Side-chain replacements in a minibinder against a DjlA N-terminal domain protein

The target is the co-chaperone DjlA N-terminal domain-containing protein from Bacteroidales.

Target sequence: MTKEELYLKTIFCCIACDGDIATEEVDMVKDLCAKDNIFHDVDSEKYLNSWITEINEQGGMFLQSYLKELNSVDLNETEQLLIVSLAIKAIEADNRIEYAEVKFFKKIRSRLTISDEAILAEHPNKEDFLLPDINITEIPQWDDSTHFSQISIPVQSN

Starting minibinder sequence: SRLSRLIYERGGNAPSFRYMVYLYLEVRYGFSEEGEELFSEEFLRRVVDFLYERYLSILEAFRSR

The predicted pose of the binder on its target:
């Protein structure tokens, strides 16, 4: 696969990762491609039409195949920055950032070797995308004591 | 969705905060979007508020690097 094909597929996967592919999403991909000269020699319509068919048949395996392809292509720092930039642009394109999109971005990010500092030098206002995960084992104090306290509520009886 | 509204009201358009809330609810409480109605709005709000304090701590630590 060419690097330009990989860049286009990055945009497509980021927009399609929540399982909805509508005319609006396809139009957003086309608009993003039209604004960037890296796609001027790419038959984006042909790739998009093919990938719509493939993702409808394969479901989540299409996204996993993309992540495997991302690992197999030798990318320098500039090319990895482009992947990050295109992913963020695609995720922000509809002004509604979804859990599935951020989850997919983190999978892309984890397969890249570029540093947070290099990304922030290019994207100083995107630090939120780079934050580490929360500790999911921490239990809220009220989860235990609230049950006990609610039992004892004479003015808050259950 | 109610959860999406609560996340936005608390933390605005913050991608990692949204991710943290959904992930925490999924792993800790078995949350899914299909099952959102099984969770009261009050419970969801309390989880969002708890996680927002943790999110701010993570953000502060990241900025201090």
């Amino acid at each position: 696969m060419t690097k330009e094909e990989l860049y286009l597929k990055t945009i497509f996967c980021c927009i399609a990762c929540d399982g909805d592919i509508a005319t609006e999403e396809v139009d957003m991909v086309k608009d993003l491609c039209a604004k960037d000269n890296i796609f001027h020699d790419v038959d984006s319509e042909k790739y998009l039409n093919s990938w719509i068919t493939e993702i409808n048949e394969q479901g989540g395996m299409f996204l996993q195949s993309y992540l495997k392809e991302l690992n197999s292509v030798d990318l320098n720092e500039t090319e990895q920055l482009l992947i990050v930039s295109l992913a963020i642009k695609a995720i922000e394109a509809d002004n509604r950032i979804e859990y599935a999109e951020v989850k997919f971005f983190k999978k892309i990010r984890s397969r890249l070797t570029i540093s947070d500092e290099a990304i922030l030098a290019e994207h100083p206002n995107k630090e939120d995308f780079l934050l580490p995960d929360i500790n999911i084992t921490e239990i809220p104090q009220w989860d235990d004591s609230t049950h006990f306290s609610q039992i004892s509520i004479p003015v808050q009886s259950n | 969705s109610r959860l999406s509204r609560l996340i936005y009201e608390r933390g605005g358009n913050a991608p990692s905060f949204r991710y943290m809330v959904y992930l925490y609810l999924e792993v800790r409480y078995g949350f899914s979007e299909e099952g959102e109605e099984l969770f009261s709005e009050e419970f969801l709000r309390r989880v969002v508020d708890f996680l927002y304090e943790r999110y701010l701590s993570i953000l502060e630590a990241f900025r201090s690097r």

All structures and changes in binding described here come from computation, not from experiment.

1. The first variant combines Y19R and I58V. The binder's Tyr19 lies against the target's Tyr99, Val102, Lys103 and Lys106, and its Ile58 against Leu131, Pro132 and Ile134 (throughout, numbers above 65 belong to the target, the rest to the binder). The pair is predicted to destabilize the complex severely. No reliable binding mode emerges, but arginine plausibly fits poorly beside two lysines.

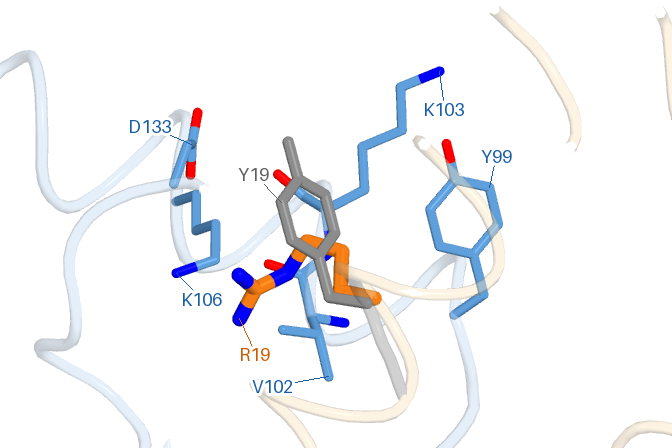
Y19R overlaid on the earlier pose near Tyr99, Val102, Lys103 and Lys106, with the old side chain gray, the new one orange and target residues blue. These views use one predicted model apiece and draw its polar contacts as dashes; the discussion ignores those that don't recur across predictions.

2. P15K and R18K put two lysines early in helix 2, where Pro15 touches Ile97, Asp128 and Phe129, and Arg18 meets Glu98 and hydrogen-bonds to the Ile97 backbone. Computed binding goes down sharply. The binder cannot be placed with confidence; a flexible, charged chain may be a poor substitute for proline in this largely nonpolar spot.

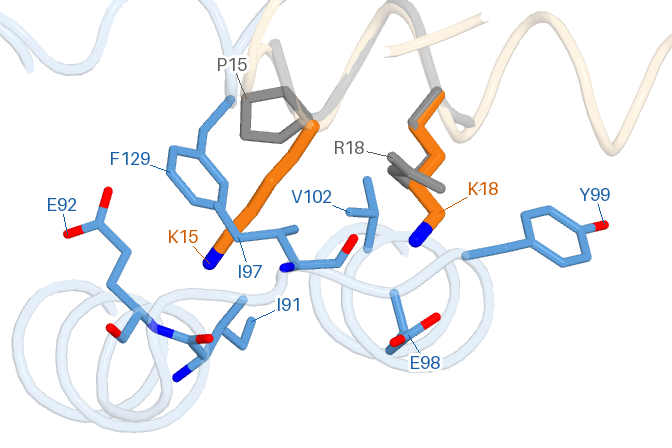
P15K and R18K overlaid on the earlier pose, with target Ile97, Glu98 and Phe129.

3. Next come S16L, V47L and F50Y. Ser16 hydrogen-bonds to Asp128, while on helix 3 Val47 touches Trp142 and Phe50 rests on Glu138 and Pro140. The variant scores far below the starting design. Leu16 lacks the hydroxyl that bonded to the Asp128 backbone, Leu47 only grazes the target, and Tyr50 keeps just Pro140. Any of these losses could contribute.

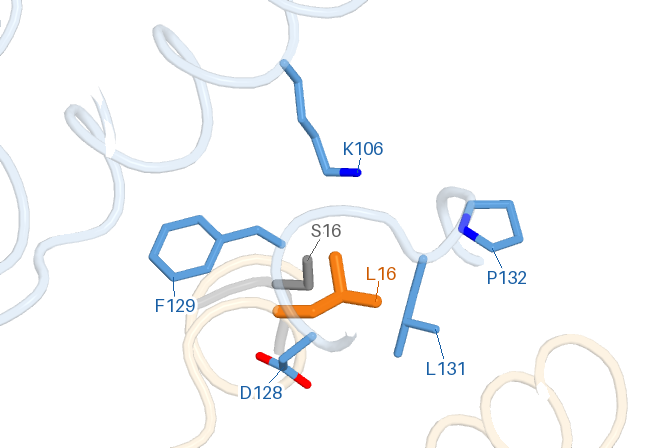
S16L beside target Asp128, Phe129 and Leu131.

4. Y55L, F62K and R63Y alter the far end of helix 3. Tyr55 hydrogen-bonds to Asp128, Phe62 sits among Leu120, Glu127, Leu130 and Leu131, and Arg63 forms a salt bridge with Glu127. The modelled interaction gets much weaker. There is no dependable pose, though putting a charge among leucines while disturbing two polar links is probably costly.

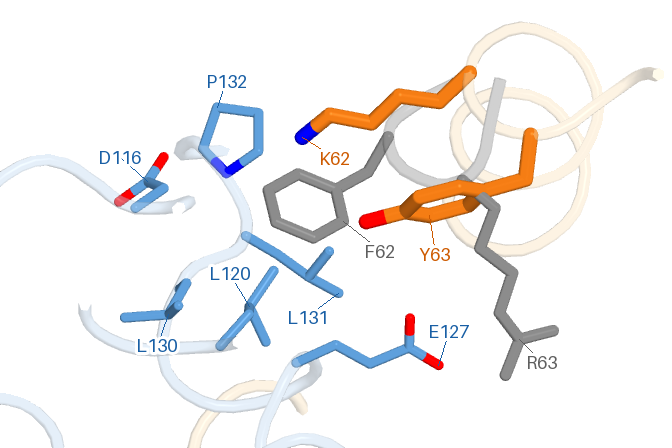
F62K and R63Y overlaid on the earlier pose, with target Leu120, Glu127, Leu130 and Leu131.

5. This variant carries A14H, F43A and V47Y. Ala14, in a loop, only brushes Asp128, while Phe43 and Val47 both lean on Trp142. It is superior by the score and becomes the running best. Tyr47 reaches Pro140 as well as Trp142 and hydrogen-bonds to Asp143, and Arg28 gains a bond to the Ile136 backbone. With His14 still marginal and Ala43 out of steady contact, the tyrosine is the likeliest contributor, although it is not tested alone.

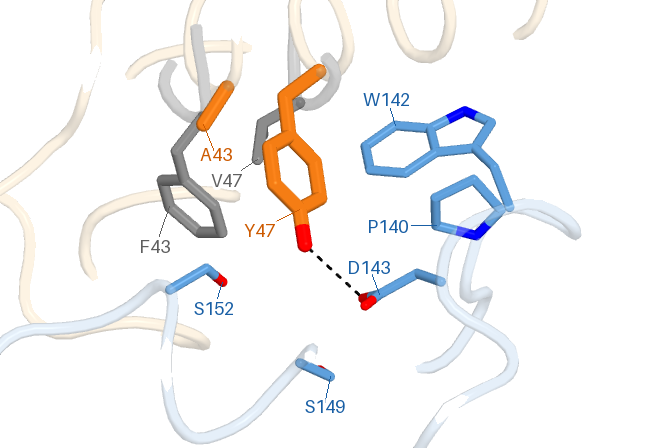
V47Y and F43A near target Pro140, Trp142 and Asp143.

6. Y19Q removes the ring lying along the target helix from Tyr99 to Lys106, and F39N changes a loop residue with no lasting target contact. Computed binding falls steeply, leaving no trustworthy pose. Glutamine probably cannot match the ring's broad packing surface, but losing Phe39 might also affect the binder's own fold.

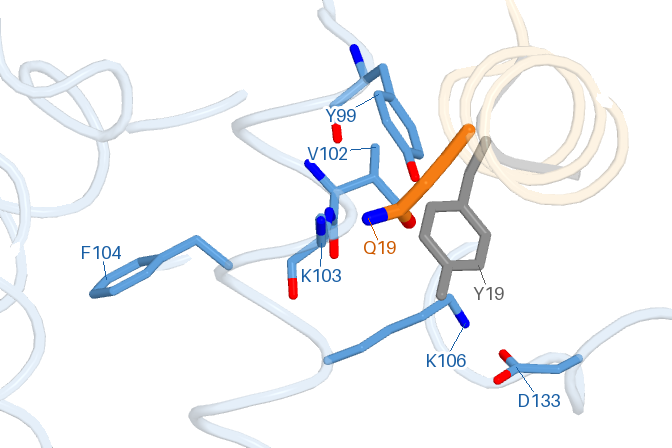
Y19Q overlaid on the earlier pose, with target Tyr99, Val102, Lys103 and Lys106.

7. E26D, Y47L and R54I each replace a residue with a polar partner: Glu26 bonds to Tyr99, Tyr47 to Asp143, and Arg54 pairs with Glu138. The result is far inferior to the running best by the score. Its placement is uncertain, but leucine and isoleucine cannot make those side-chain bonds, and aspartate may be too short for its own.

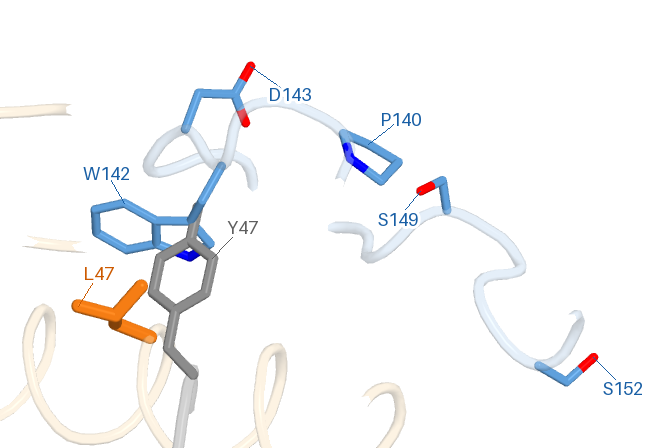
Y47L with target Pro140, Trp142 and Asp143.

8. P15A, R28K and R65I change the proline next to Ile97 and Phe129, the arginine bonded to the Ile136 backbone, and the terminal arginine paired with Asp116. Together they are predicted to destabilize the complex greatly. Ala15 keeps much of proline's packing, whereas Lys28 moves to Phe148 and Ile65 finds no steady partner. The two lost arginine interactions may therefore matter.

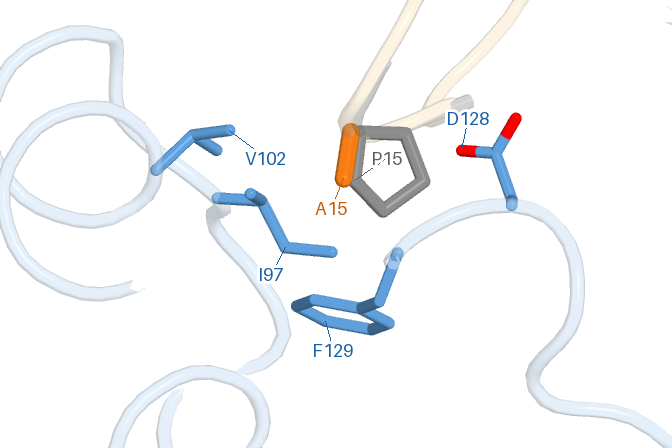
P15A among target Ile97, Val102, Asp128 and Phe129.

9. R18Y, R28Q and I58R replace the arginines bonded to the backbone at Ile97 and Ile136, and the isoleucine resting on Pro132 and Ile134. The modelled interaction weakens greatly. Tyr18 hardly reaches Ile97, Gln28 touches Ile139, and Arg58 trades its packing for a bond to the Pro132 backbone. The binder shifts and Tyr24 loses Ile136 and Glu138, suggesting that the damage spreads beyond the replaced sites.

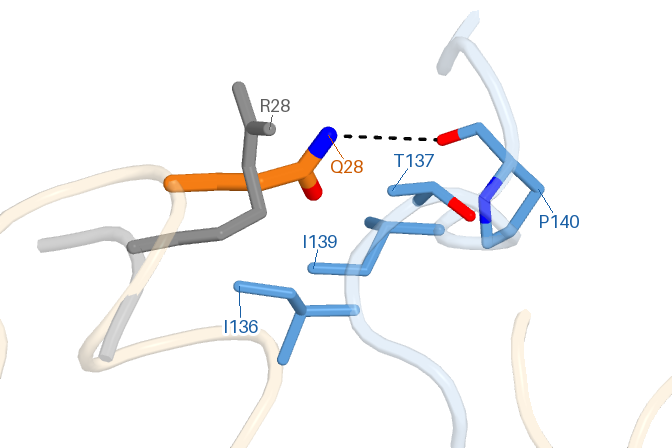
R28Q near target Ile136, Thr137, Ile139 and Pro140.

10. F50Y adds a hydroxyl to the ring covering Glu138, Ile139 and Pro140, while R63M removes the charge paired with Glu127. The variant scores far below the running best and has no well-defined pose. The hydroxyl may be hard to accommodate, or the salt bridge may be important; the two effects cannot be separated here.

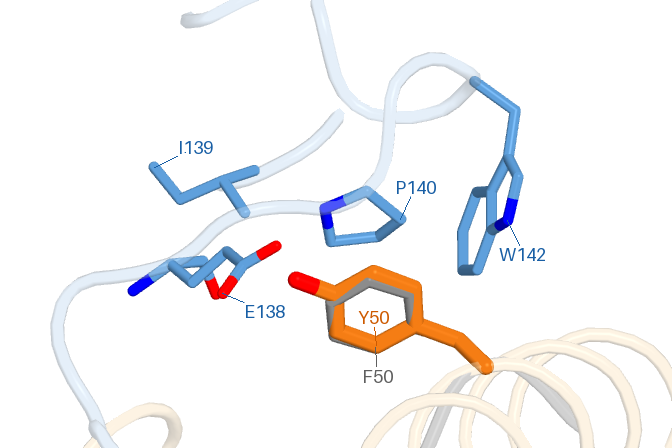
F50Y overlaid on the earlier pose, with target Glu138, Ile139 and Pro140.

11. V27Y enlarges a residue touching Ile136, and F50L shrinks the one spanning Glu138 to Pro140. Computed binding goes down a long way. Tyr27 still meets Ile136, but Leu50 makes no steady contact and Tyr47 loses Pro140. Leucine seems to lack the reach and flat face that this target loop favors.

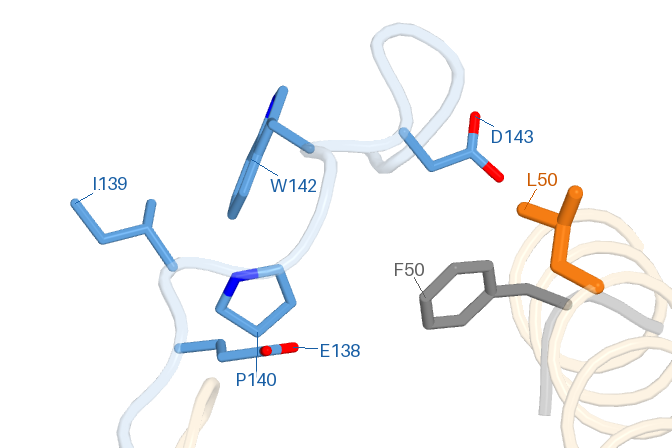
F50L beside target Glu138, Ile139, Pro140 and Trp142.

12. R18I and A43I introduce two isoleucines. Arg18 bonds to the Ile97 backbone and touches Glu98, while Ala43 has no regular partner. The pair is predicted to stabilize the complex, and both replacements are carried forward. Ile18 settles against Ile97 and Tyr99, Ile43 reaches Phe148, and Asn13 now bonds to the backbone at Asn95 and Ile97. A compact nonpolar residue at 18 may suit this patch better than lysine or tyrosine, with Asn13 taking over the backbone bonding.

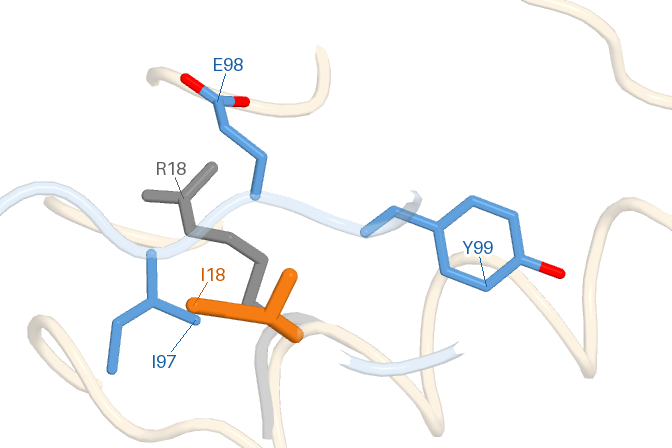
R18I with target Ile97, Glu98 and Tyr99.

13. S16R, R28W and I43D come together. Ser16 is hydrogen-bonded to Asp128 through both backbone and side chain, Arg28 contacts Ile136 and Ile139, and Ile43 touches Phe148. By the score, the variant is far inferior. Arg16 gains a salt bridge to Asp133 and Trp28 spreads from Ile136 to Pro140, but Asp43 leaves Phe148, the binder moves, and Tyr24 and Tyr29 lose their hydrogen bonds. The bulkier residues apparently gain local contacts at the expense of the overall fit.

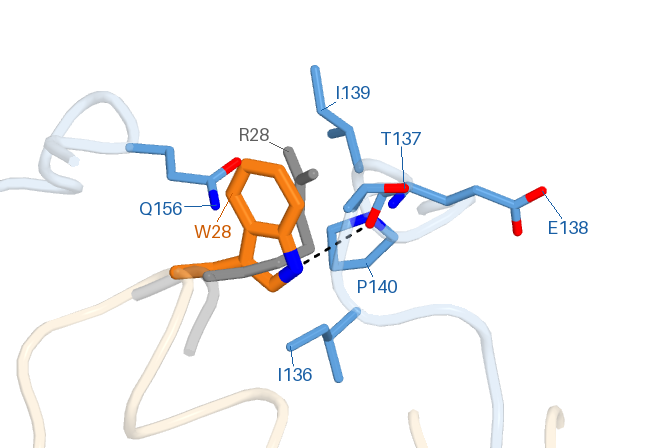
R28W along target residues Ile136 to Pro140.

14. H14A and I43F restore two starting residues, and F62Y adds a hydroxyl. His14 skims Asp128, Ile43 meets Phe148, and Phe62 occupies the patch around Leu120, Leu130 and Leu131. The modelled interaction gets stronger, making this the running best. Tyr62 keeps the ring's packing, adds Pro132 and hydrogen-bonds to Asp116, while Ala14 and Phe43 make little or no contact. The new bond is an appealing explanation, but the reversions could also contribute.

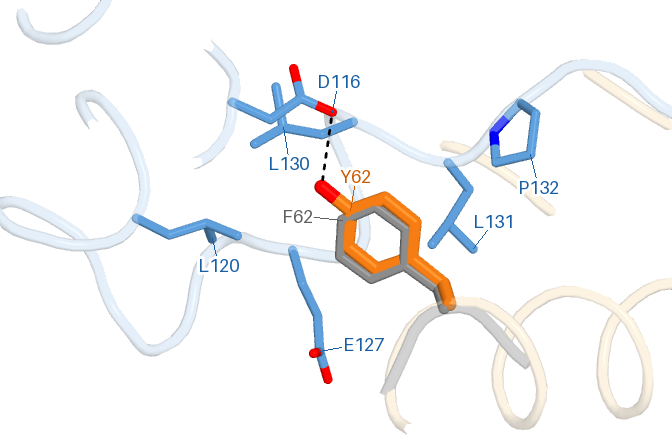
F62Y among target Asp116, Leu120, Leu130, Leu131 and Pro132.

15. R46F, L51I and Y62F replace the arginine lying on Trp142, a leucine just within reach of Ile134, and the tyrosine bonded to Asp116. Computed binding is essentially unchanged, so the running best stays. Phe46 covers Pro140 and Trp142, and Ile51 closes on Ile134, while Phe62 gives up Asp116 and Pro132. Either the extra packing offsets that loss, or the hydroxyl is worth little.

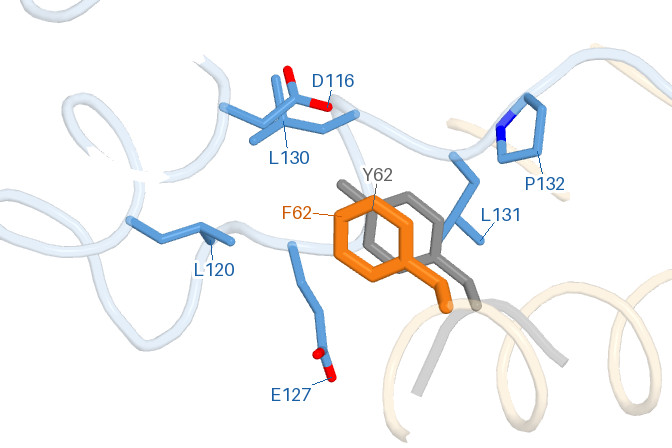
Y62F with target Asp116, Leu120, Leu130 and Pro132.

16. Y19E, Y47M and R65N affect three separate sites: Tyr19 on the helix around Val102, Tyr47 at Pro140, Trp142 and Asp143, and Arg65 paired with Asp116 and Glu117. The variant scores below the running best. In a shifted pose, Glu19 forms a salt bridge with Lys106 but loses Val102 and Lys103 and approaches the like-charged Asp133. Met47 keeps its packing without the hydrogen bond, and Asn65 disengages. The new ion pair probably cannot repay these losses.

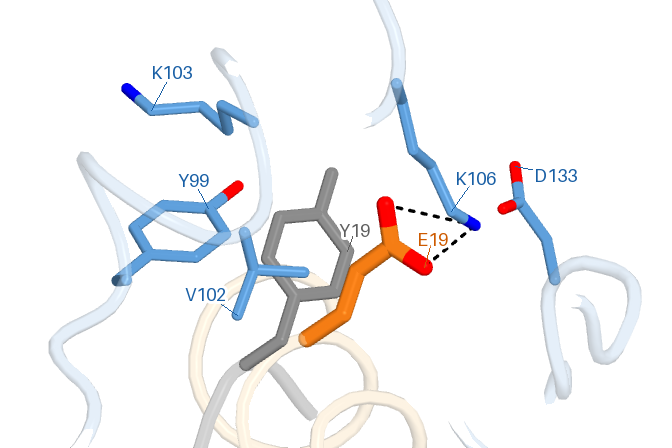
Y19E near target Tyr99, Lys103, Lys106 and Asp133.

17. E26K reverses the charge of the residue bonded to Tyr99, and I58V trims the side chain on Pro132 and Ile134. The variant scores about level with the running best and is not kept. Lys26 lies against Tyr99, and Val58 touches Leu131 and Pro132, so alternative packing may compensate at both sites. This tolerance points to Y19R as the likelier culprit in the first variant.

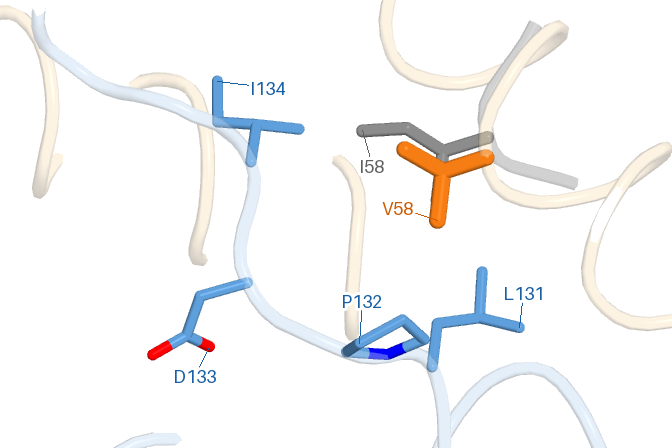
I58V beside target Leu131, Pro132 and Ile134.

18. F50I, L59M and R63W all fall on helix 3, where Phe50 covers Glu138 to Pro140, Leu59 touches Glu127 and Leu131, and Arg63 pairs with Glu127. The modelled interaction becomes far weaker. Ile50 contacts only Trp142, Met59 keeps only Leu131, and Trp63 touches Glu127 without a salt bridge. The binder shifts and loses backbone bonds at Asp128 and Glu138, plausibly because helix 3 is less well anchored.

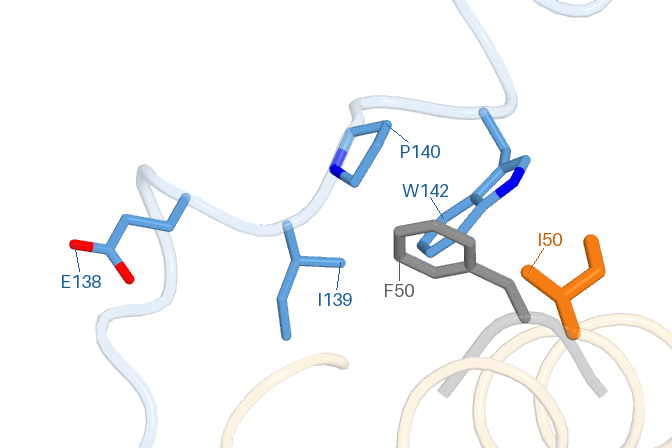
F50I with target Glu138, Ile139, Pro140 and Trp142.

The best design overall is variant 14, which scores far above the start and has a confidently predicted interface. Its net replacements are R18I, V47Y and F62Y, since positions 14 and 43 have returned to their original residues.

Final sequence: SRLSRLIYERGGNAPSFIYMVYLYLEVRYGFSEEGEELFSEEFLRRYVDFLYERYLSILEAYRSR

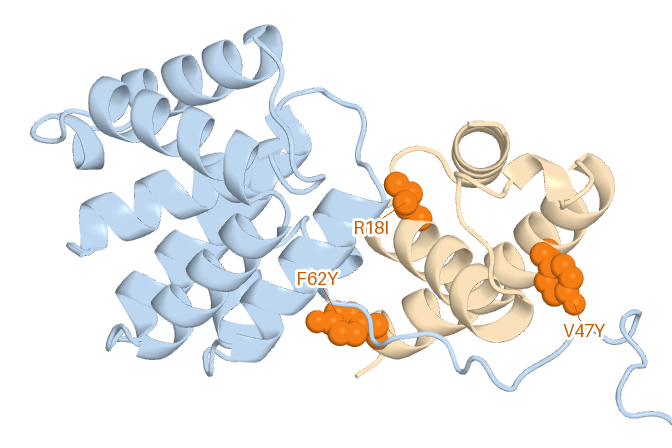
The whole final complex, with the target pale blue, the binder pale orange and the side chains from R18I, V47Y and F62Y as orange spheres.

The predictions favor a binder with aromatic rings at well-separated sites: Tyr19 against the target helix from Tyr99 to Lys106, Tyr47 and Phe50 on the loop from Glu138 to Asp143, and tyrosine or phenylalanine at 62 among the target's leucines. They also favor compact nonpolar residues at 15, 18 and 58, and a small hydrogen-bonding serine at 16. Tyr24 and Arg28 bond to the target's backbone, while Arg54, Arg63 and Arg65 meet its acidic side chains. Binder positions 26, 43, 46 and 51 appear to allow some variation.

The predictions disfavor giving up the ring at 19, replacing Phe50 even with tyrosine, putting bulk at 16, placing charges at nonpolar contacts, and removing the arginines at 28, 54, 63 and 65. Extra local contacts do not seem to help when they move the binder out of position. Because every variant combines replacements, these preferences for individual positions remain inferences.